Researcher: The target is serine O-acetyltransferase from Vibrio: MTVLQEIRNDLTTNKNSGLLCKCIFITYRIGRNTKFSVIRKIITIFHGFFSMLNNCSVPYACEIGGSVLFKHGFSGVFLSSGCKIGDGCTILHGVTIGSQKLDKNTSPILENGVLVGAGAVIVGNITVGMESKIAPNSFVNFDVLERSIIFPKCTKIISKK

The starting minibinder is: KITRIVKILIRLVIIAARRTLRQIKRLLRRVKEQRRRRRRRGGGPDQNNIQIEMLKIKIRHQMGRLGKQIKFLKILMKILKILK

Backbone model:
């Protein structure tokens, strides 16, 4: 696939996710794949600015597959270097995918078709199996078999009188 | 022209940094709340530790973002100084 084809696919997949999402994808794909250091430096300035405006982190070393949907753009999304996001994944806002500890160089692998709910945190040297669904605000630091559904513990209500 | 653009960018970076700082403060308050729950209630310790770990990861990432914002601000301020 050419970089242009990847970008076209990203923009089509994320057509409803806003202008900043498109800008971040474009600069990510160009900066990740360009051979020319001067172009990368220029693109990195724009990529950094767009990421700052959207309160997100999308490093070039994070591998994002094709047809990945960021449903509400990259708002609050933090991706660490070295993580892999497979084809067809859906990532909601406020998702963190990265290492569990600062001194470890481990990053999650999300297989194809994974759905990650808003605010979820996925960390560690783990694999999330294909077509699995991670509920909002889940904390995942363990391997997930394919087609699994992960829920956080239910919220408790304690009324005071 | 260019000076006006740089001043606008500086304002935008400051706004973004303030937003990041507010989010860090919010997350720190949530850590304090989770630690108070752990001591007072004795509820499931694994669940409270998981929430605290999750919040610490988010704080770490926001602190890194703040550092990048400060670095970018320093660069913009140097450029503004040269233009004057």
């Amino acid at each position: 696939m050419t970089v242009l084809q990847e970008i076209r696919n990203d923009l089509t997949t994320n057509k409803n996710s806003g202008l900043l999402c498109k800008c971040i994808f474009i600069t990510y794909r160009i900066g990740r794949n360009t051979k020319f250091s001067v172009i990368r430096k220029i693109i990195t300035i724009f990529h950094g600015f767009f990421s700052m405006l959207n309160n997100c982190s999308v490093p070039y070393a994070c591998e994002i597959g094709g047809s990945v949907l960021f449903k509400h753009g990259f708002s609050g999304v933090f991706l660490s270097s070295g993580c892999k996001i497979g084809d067809g994944c859906t990532i909601l806002h406020g998702v963190t995918i990265g290492s569990q500890k600062l001194d470890k160089n481990t990053s999650p692998i999300l297989e194809n078709g994974v759905l990650v709910g808003a605010g979820a945190v996925i960390v560690g040297n783990i694999t999330v199996g294909m077509e699995s669904k991670i509920a909002p605000n889940s904390f995942v630091n363990f391997d997930v078999l394919e087609r699994s559904i992960i829920f956080p513990k239910c919220t408790k209500i304690i009324s005071k009188k | 022209k260019i000076t006006r653009i740089v001043k606008i960018l500086i304002r935008l970076v400051i706004i973004a940094a303030r937003r990041t700082l507010r989010q860090i403060k919010r997350l720190l308050r949530r850590v304090k709340e989770q630690r108070r729950r752990r001591r007072r209630r004795g509820g499931g310790p694994d669940q409270n530790n998981i929430q605290i770990e999750m919040l610490k990861i988010k704080i770490r990432h926001q602190m890194g973002r703040l550092g990048k914002q400060i670095k970018f601000l320093k660069i913009l301020m140097k450029i503004l100084k040269i233009l004057k």

Modeller: All structures and binding changes here are computed predictions, not laboratory measurements.

Researcher: Do the binder mutations Arg41→Ile and Glu53→Gln send binding up, down or flat?

Modeller: Flat, by prediction. Position 41, in the first helix, has no lasting target contact either way. In the second helix, Gln53 rests on the target's Phe139 as glutamate does, so the charge seems dispensable. The starting design remains the current lead.

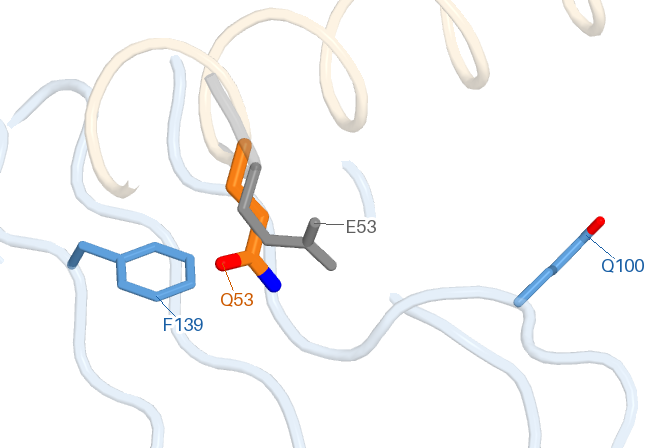
Glu53→Gln near Gln100 and Phe139, with the old side chain gray, the new one orange and target residues blue. Each close-up shows one of several predicted models, with close polar atoms joined by dashes; the description keeps to bonds found in a majority of the models.

Researcher: If we make Leu9→Ile and Ile57→Leu, do we lose affinity?

Modeller: Yes, predicted affinity falls. In the current lead, Leu9 lies against the target's Phe49, and Ile57 against its Val121, Val123 and Phe139. Both mutations only move a branch point, yet the variant has no reliable placement on the target. Either could be responsible, and neither is kept.

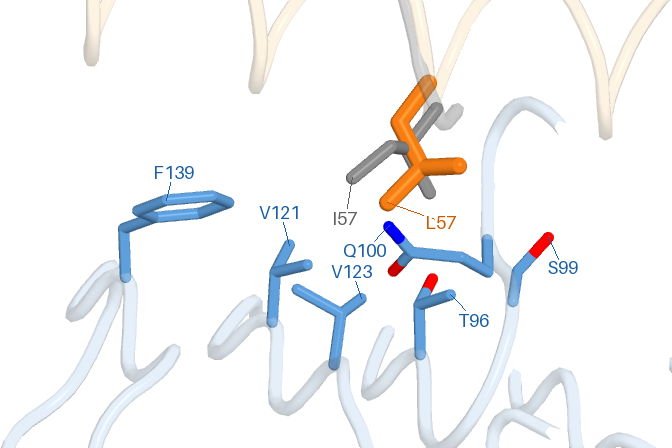
Ile57→Leu beside target Val121, Val123 and Phe139.

Researcher: What consequence do Ala16→Glu and Met54→Ile have?

Modeller: Predicted binding weakens, and both are dropped. Ala16 normally touches the target's Met52, while Met54 covers its Val121, Asn137 and Phe139. A charge beside methionine or a stiffer, branched residue at 54 might fit poorly, but the modelled complex is too uncertain to tell.

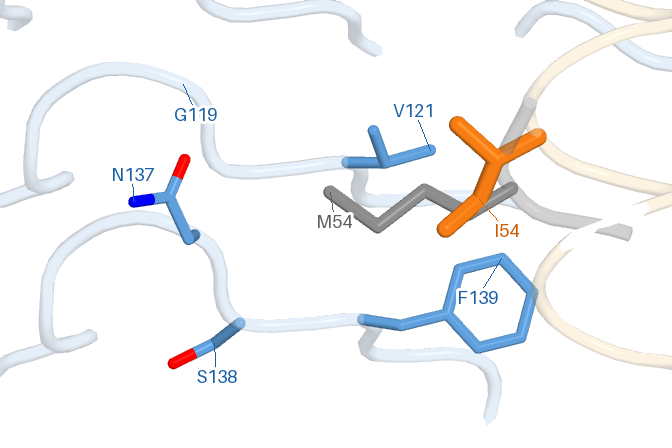
Met54→Ile near target Val121, Asn137 and Phe139.

Researcher: Is His61→Tyr likely to make the binder stickier?

Modeller: Yes, it is predicted to be far stickier, and becomes the current lead. Histidine, midway along the second helix, touches only the target's Phe78. Tyrosine keeps that contact, reaches Thr96, and hydrogen-bonds to Ser80 and the Ser99 backbone. A longer aromatic side chain with a polar tip seems to suit this mixed surface.

Nearby, the binder's Gln62 replaces Arg65 in a hydrogen bond to the target's Asn55, and Gln69 bonds to the backbone of its Met52.

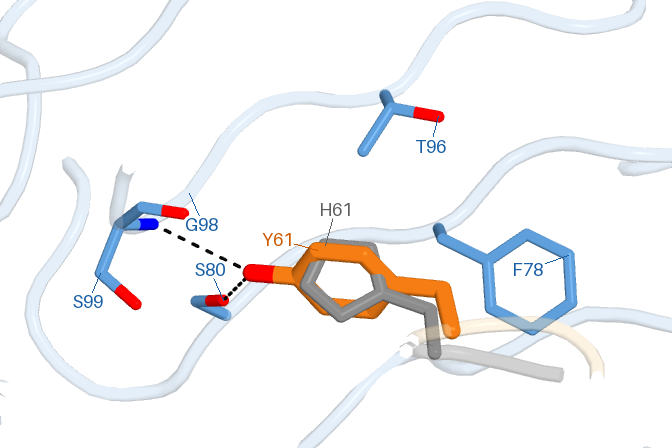
His61→Tyr among target Phe78, Ser80, Thr96 and Ser99.

Researcher: Is the Lys58→Arg variant a stronger binder?

Modeller: No, it is predicted to be weaker, so lysine stays. Both lie against the target's Val121, but only lysine hydrogen-bonds to the Gly119 backbone. Arginine preserves the charge, yet its broad, flat end probably cannot adopt the same geometry.

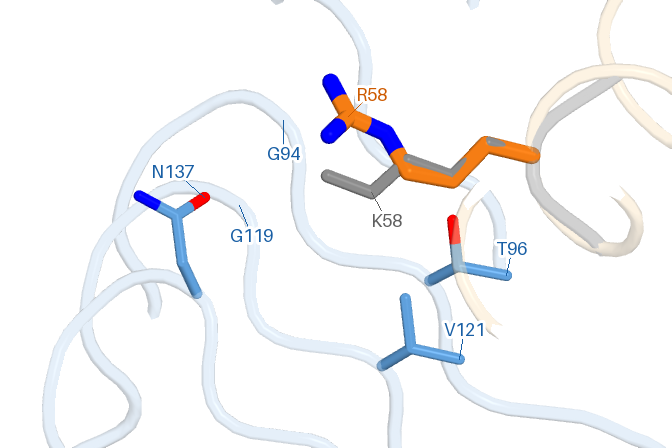
Lys58→Arg near target Gly119 and Val121.

Researcher: Up, down or flat for Val13→Phe with Gly64→Asn?

Modeller: Down in the prediction, so we keep neither. Val13 only grazes the target's Phe49, whereas phenylalanine spreads over Phe49, Met52 and Leu53. Position 64 makes no stable contact either way. Elsewhere, the binder's Arg65 leaves the target's Phe78, and Arg41 approaches the like-charged Lys156. Those shifts may outweigh the added hydrophobic contact.

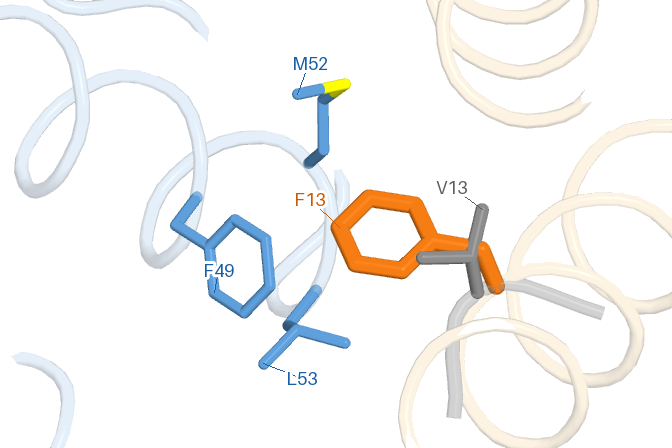
Val13→Phe beside target Phe49, Met52 and Leu53.

Researcher: Do we lose affinity with Leu12→Gln and Tyr61→Arg?

Modeller: Yes, computed affinity falls, and the current lead stands. Position 12 barely reaches the target with either residue. Arg61 retains the target's Phe78 and Ser80 and bonds to the Leu79 and Gly98 backbones, but gives up Thr96 and Ser99. The binder's Glu53 and Ile57 also lose contact with Gln100. New hydrogen bonds may not replace the ring's fit, although this step cannot separate the mutations.

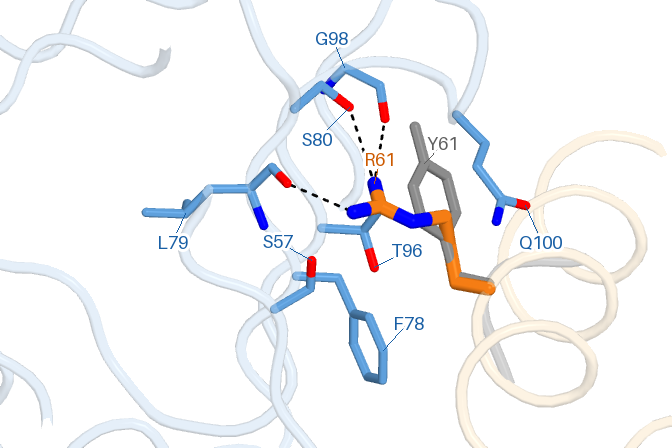
Tyr61→Arg among target Phe78, Leu79, Ser80 and Gly98.

Researcher: What do Leu12→Gln and Lys68→Arg do to binding?

Modeller: It becomes much weaker in the model, and both are discarded. Position 12 loses its faint contact with the target's Phe49 and Leu53, while position 68 goes from brushing Met52 to brushing Ser57. Such marginal contacts hardly explain the drop. The effect may be indirect, since the binder's Tyr61 and Gln62 lose their bonds to Ser80 and Asn55, respectively.

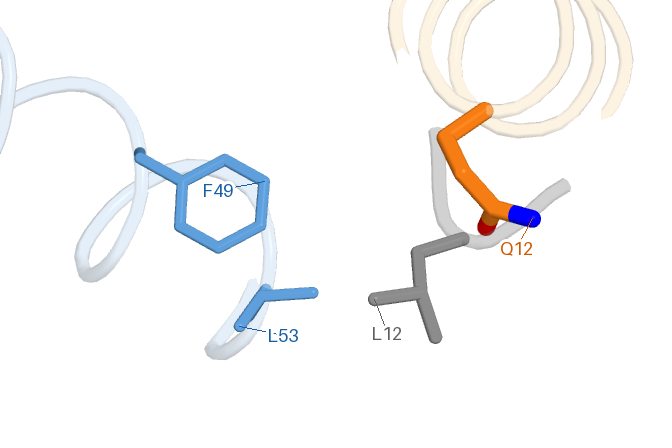
Leu12→Gln near target Phe49 and Leu53.

Researcher: Is Ile82→Ala likely to make it stickier?

Modeller: No, binding is likely unchanged, so the current lead stays. Near the end of the second helix, neither side chain engages the target. The binder's Arg60 slips off the target's Lys101 at no apparent cost.

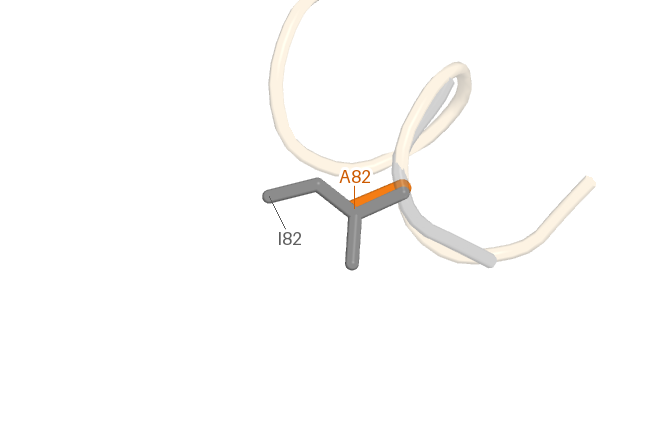
Ile82→Ala, with no target residue close enough to draw.

Researcher: Do Glu53→Trp and Lys68→Asp give a stronger binder?

Modeller: No, a weaker one by prediction, and neither is retained. Tryptophan still touches the target's Phe139, but lies against Gln100 where glutamate hydrogen-bonds to it. Asp68 loses lysine's light touch on Met52. The binder's Ile57 also leaves Gln100, and Tyr61 loses its Ser99 bond. Tryptophan may crowd that loop, though the charge reversal at 68 could matter too.

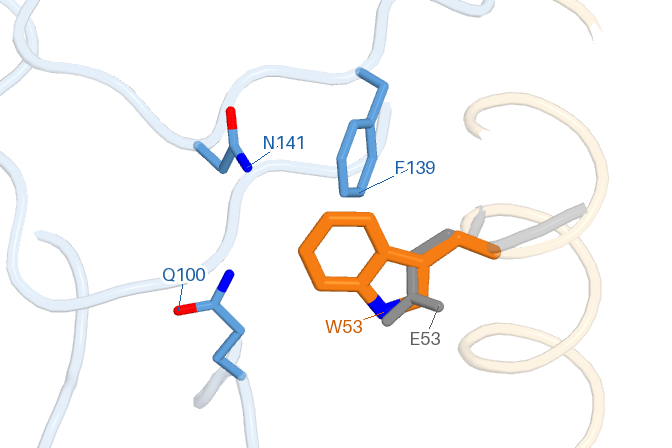
Glu53→Trp beside target Gln100 and Phe139.

Researcher: Up, down or flat for Ile57→Leu alone?

Modeller: Sharply down, the model predicts, so isoleucine stays. It nestles among the target's Gln100, Val121, Val123 and Phe139, while the leucine variant finds no dependable binding position. The two are equal in size and similarly hydrophobic, which points to shape. This mutation could also account for the earlier result with Leu9→Ile.

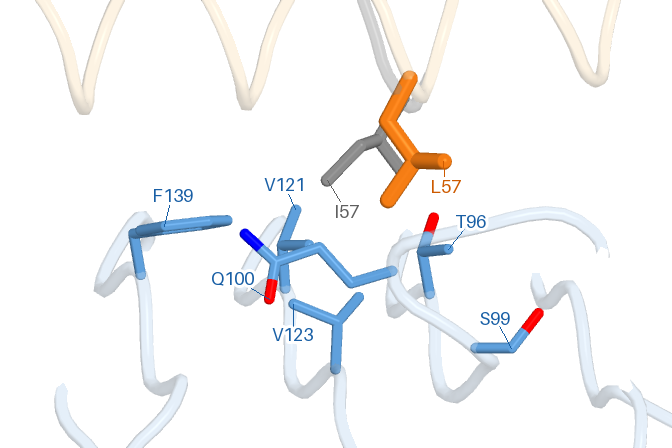
Ile57→Leu among target Gln100, Val121, Val123 and Phe139.

Researcher: Does Glu53→Gln by itself cost affinity?

Modeller: No, predicted affinity holds, and the current lead is unchanged. Glutamine loses the hydrogen bond to the target's Gln100 but stays on Phe139, suggesting that this bond contributes little.

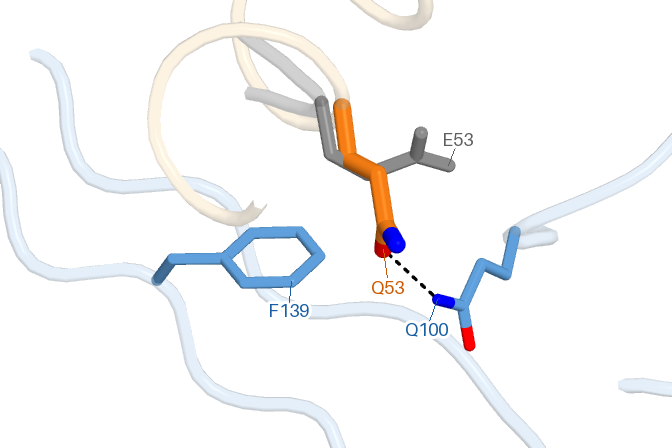
Glu53→Gln near target Gln100 and Phe139.

Researcher: What is the consequence of Ile57→Tyr with Phe72→Tyr?

Modeller: Much weaker predicted binding, so both are rejected. Tyr72 sits on the target's Phe49 and Met52 just as phenylalanine does. Tyr57 keeps the two valines but trades Gln100 and Phe139 for Thr96, Gly98, Ser99 and Leu102. It bonds to the Ser99 backbone, while the binder's Arg60 loses its own bond there. I suspect the larger ring disturbs this site, though its effect isn't isolated.

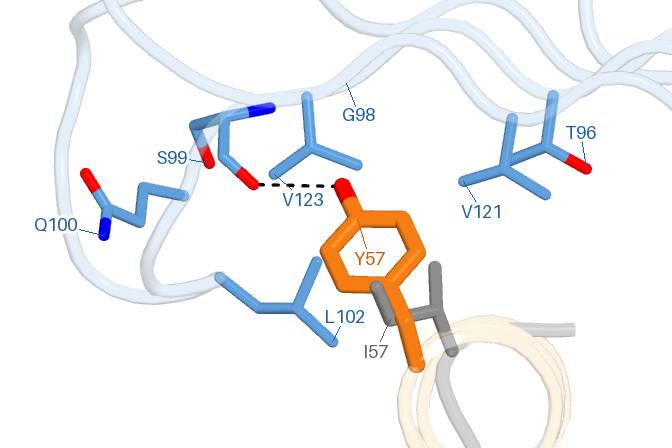
Ile57→Tyr among target Thr96, Ser99, Leu102, Val121 and Val123.

Researcher: Is Glu53→Thr likely to add stickiness?

Modeller: No, it likely changes little, and glutamate stays. Threonine also gives up the target's Gln100 while touching Phe139, and the binder's Arg19 gains a bond to the Leu53 backbone. Position 53 seems to accept various modestly sized polar residues.

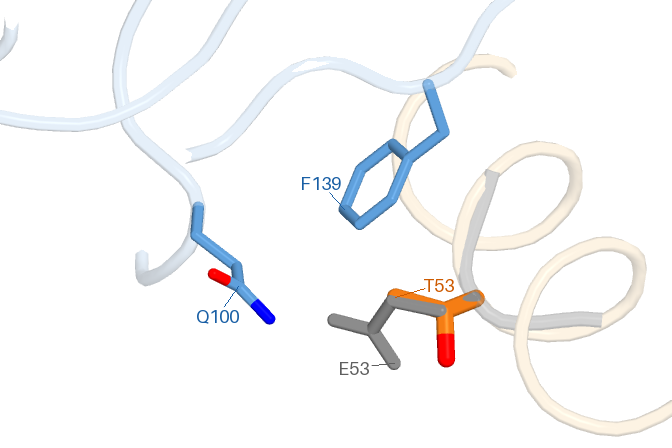
Glu53→Thr near target Gln100 and Phe139.

Researcher: Is the variant with Met54→Gly and Gln69→Asn stronger?

Modeller: Yes, it is predicted to be stronger, and becomes the current lead. Locally, contacts shrink: Gly54 only skims the target's Val121 and Phe139 and leaves Asn137, while Asn69 touches Met52 without glutamine's backbone bond. In the first helix, however, Ala16 settles on the target's Met52, and Arg19 bonds to the Met52 and Leu53 backbones.

Smaller side chains may let the binder seat differently, but neither mutation can take the credit alone. The binder's Tyr61 also loses its Ser80 bond, so that bond appears nonessential.

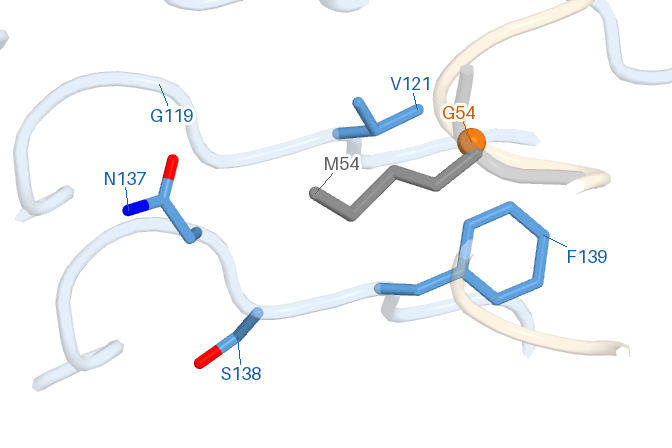
Met54→Gly near target Val121, Asn137 and Phe139.

Researcher: Up, down or flat for Arg19→Pro with Tyr61→Arg?

Modeller: Far down, by prediction, and neither is kept. Proline removes Arg19's bonds to the target's backbone and, lacking an amide hydrogen, may distort the first helix. Ala16 comes off Met52 too. Arg61 again trades the target's Thr96 and Ser99 for other contacts, including the Leu79 and Gly98 backbones. Both mutations could contribute.

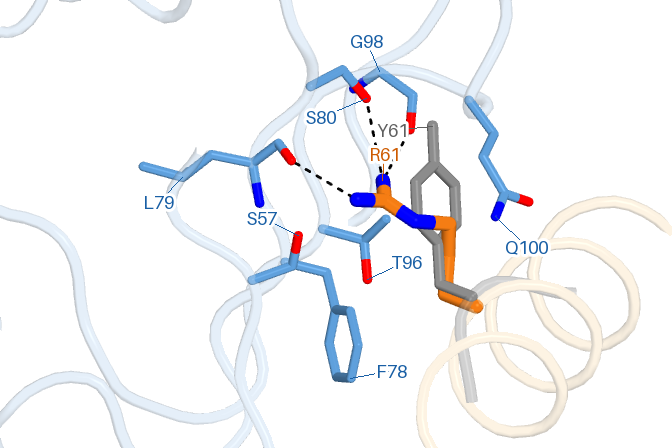
Tyr61→Arg beside target Phe78, Leu79, Ser80 and Gly98.

Researcher: Which design comes out best overall?

Modeller: The one carrying His61→Tyr, Met54→Gly and Gln69→Asn, predicted to bind far better than the start: KITRIVKILIRLVIIAARRTLRQIKRLLRRVKEQRRRRRRRGGGPDQNNIQIEGLKIKIRYQMGRLGKNIKFLKILMKILKILK

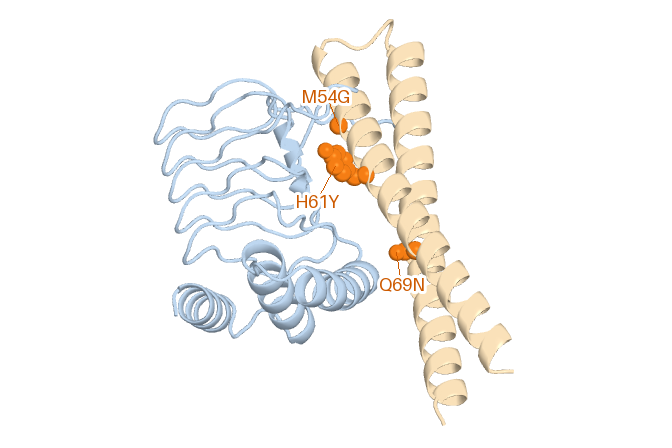
The final complex, with the target pale blue, the binder pale orange and side chains that differ from the start as orange spheres.

Researcher: What does this target want from a binder?

Modeller: The predictions favor three features on the binder's second helix: isoleucine at 57 against the target's Val121, Val123 and Phe139, lysine at 58 reaching the Gly119 backbone, and tyrosine at 61 across Phe78 and Thr96. Around them, Arg60, Gln62 and Arg65 hydrogen-bond to target loops.

The target's helix bearing Phe49 and Met52 takes hydrophobic contacts from the binder's Leu9, Val13, Ala16 and Phe72, plus backbone bonds from Arg19. Glycine at 54 and asparagine at 69 are favored as a pair, while 53 tolerates glutamate, glutamine or threonine.

The predictions argue against leucine at 57 and arginine at 58, conservative as they look. With less certainty, because they appear only in pairs, they also disfavor bulky aromatics at 13, 53 and 57, glutamine at 12, proline at 19 and arginine at 61.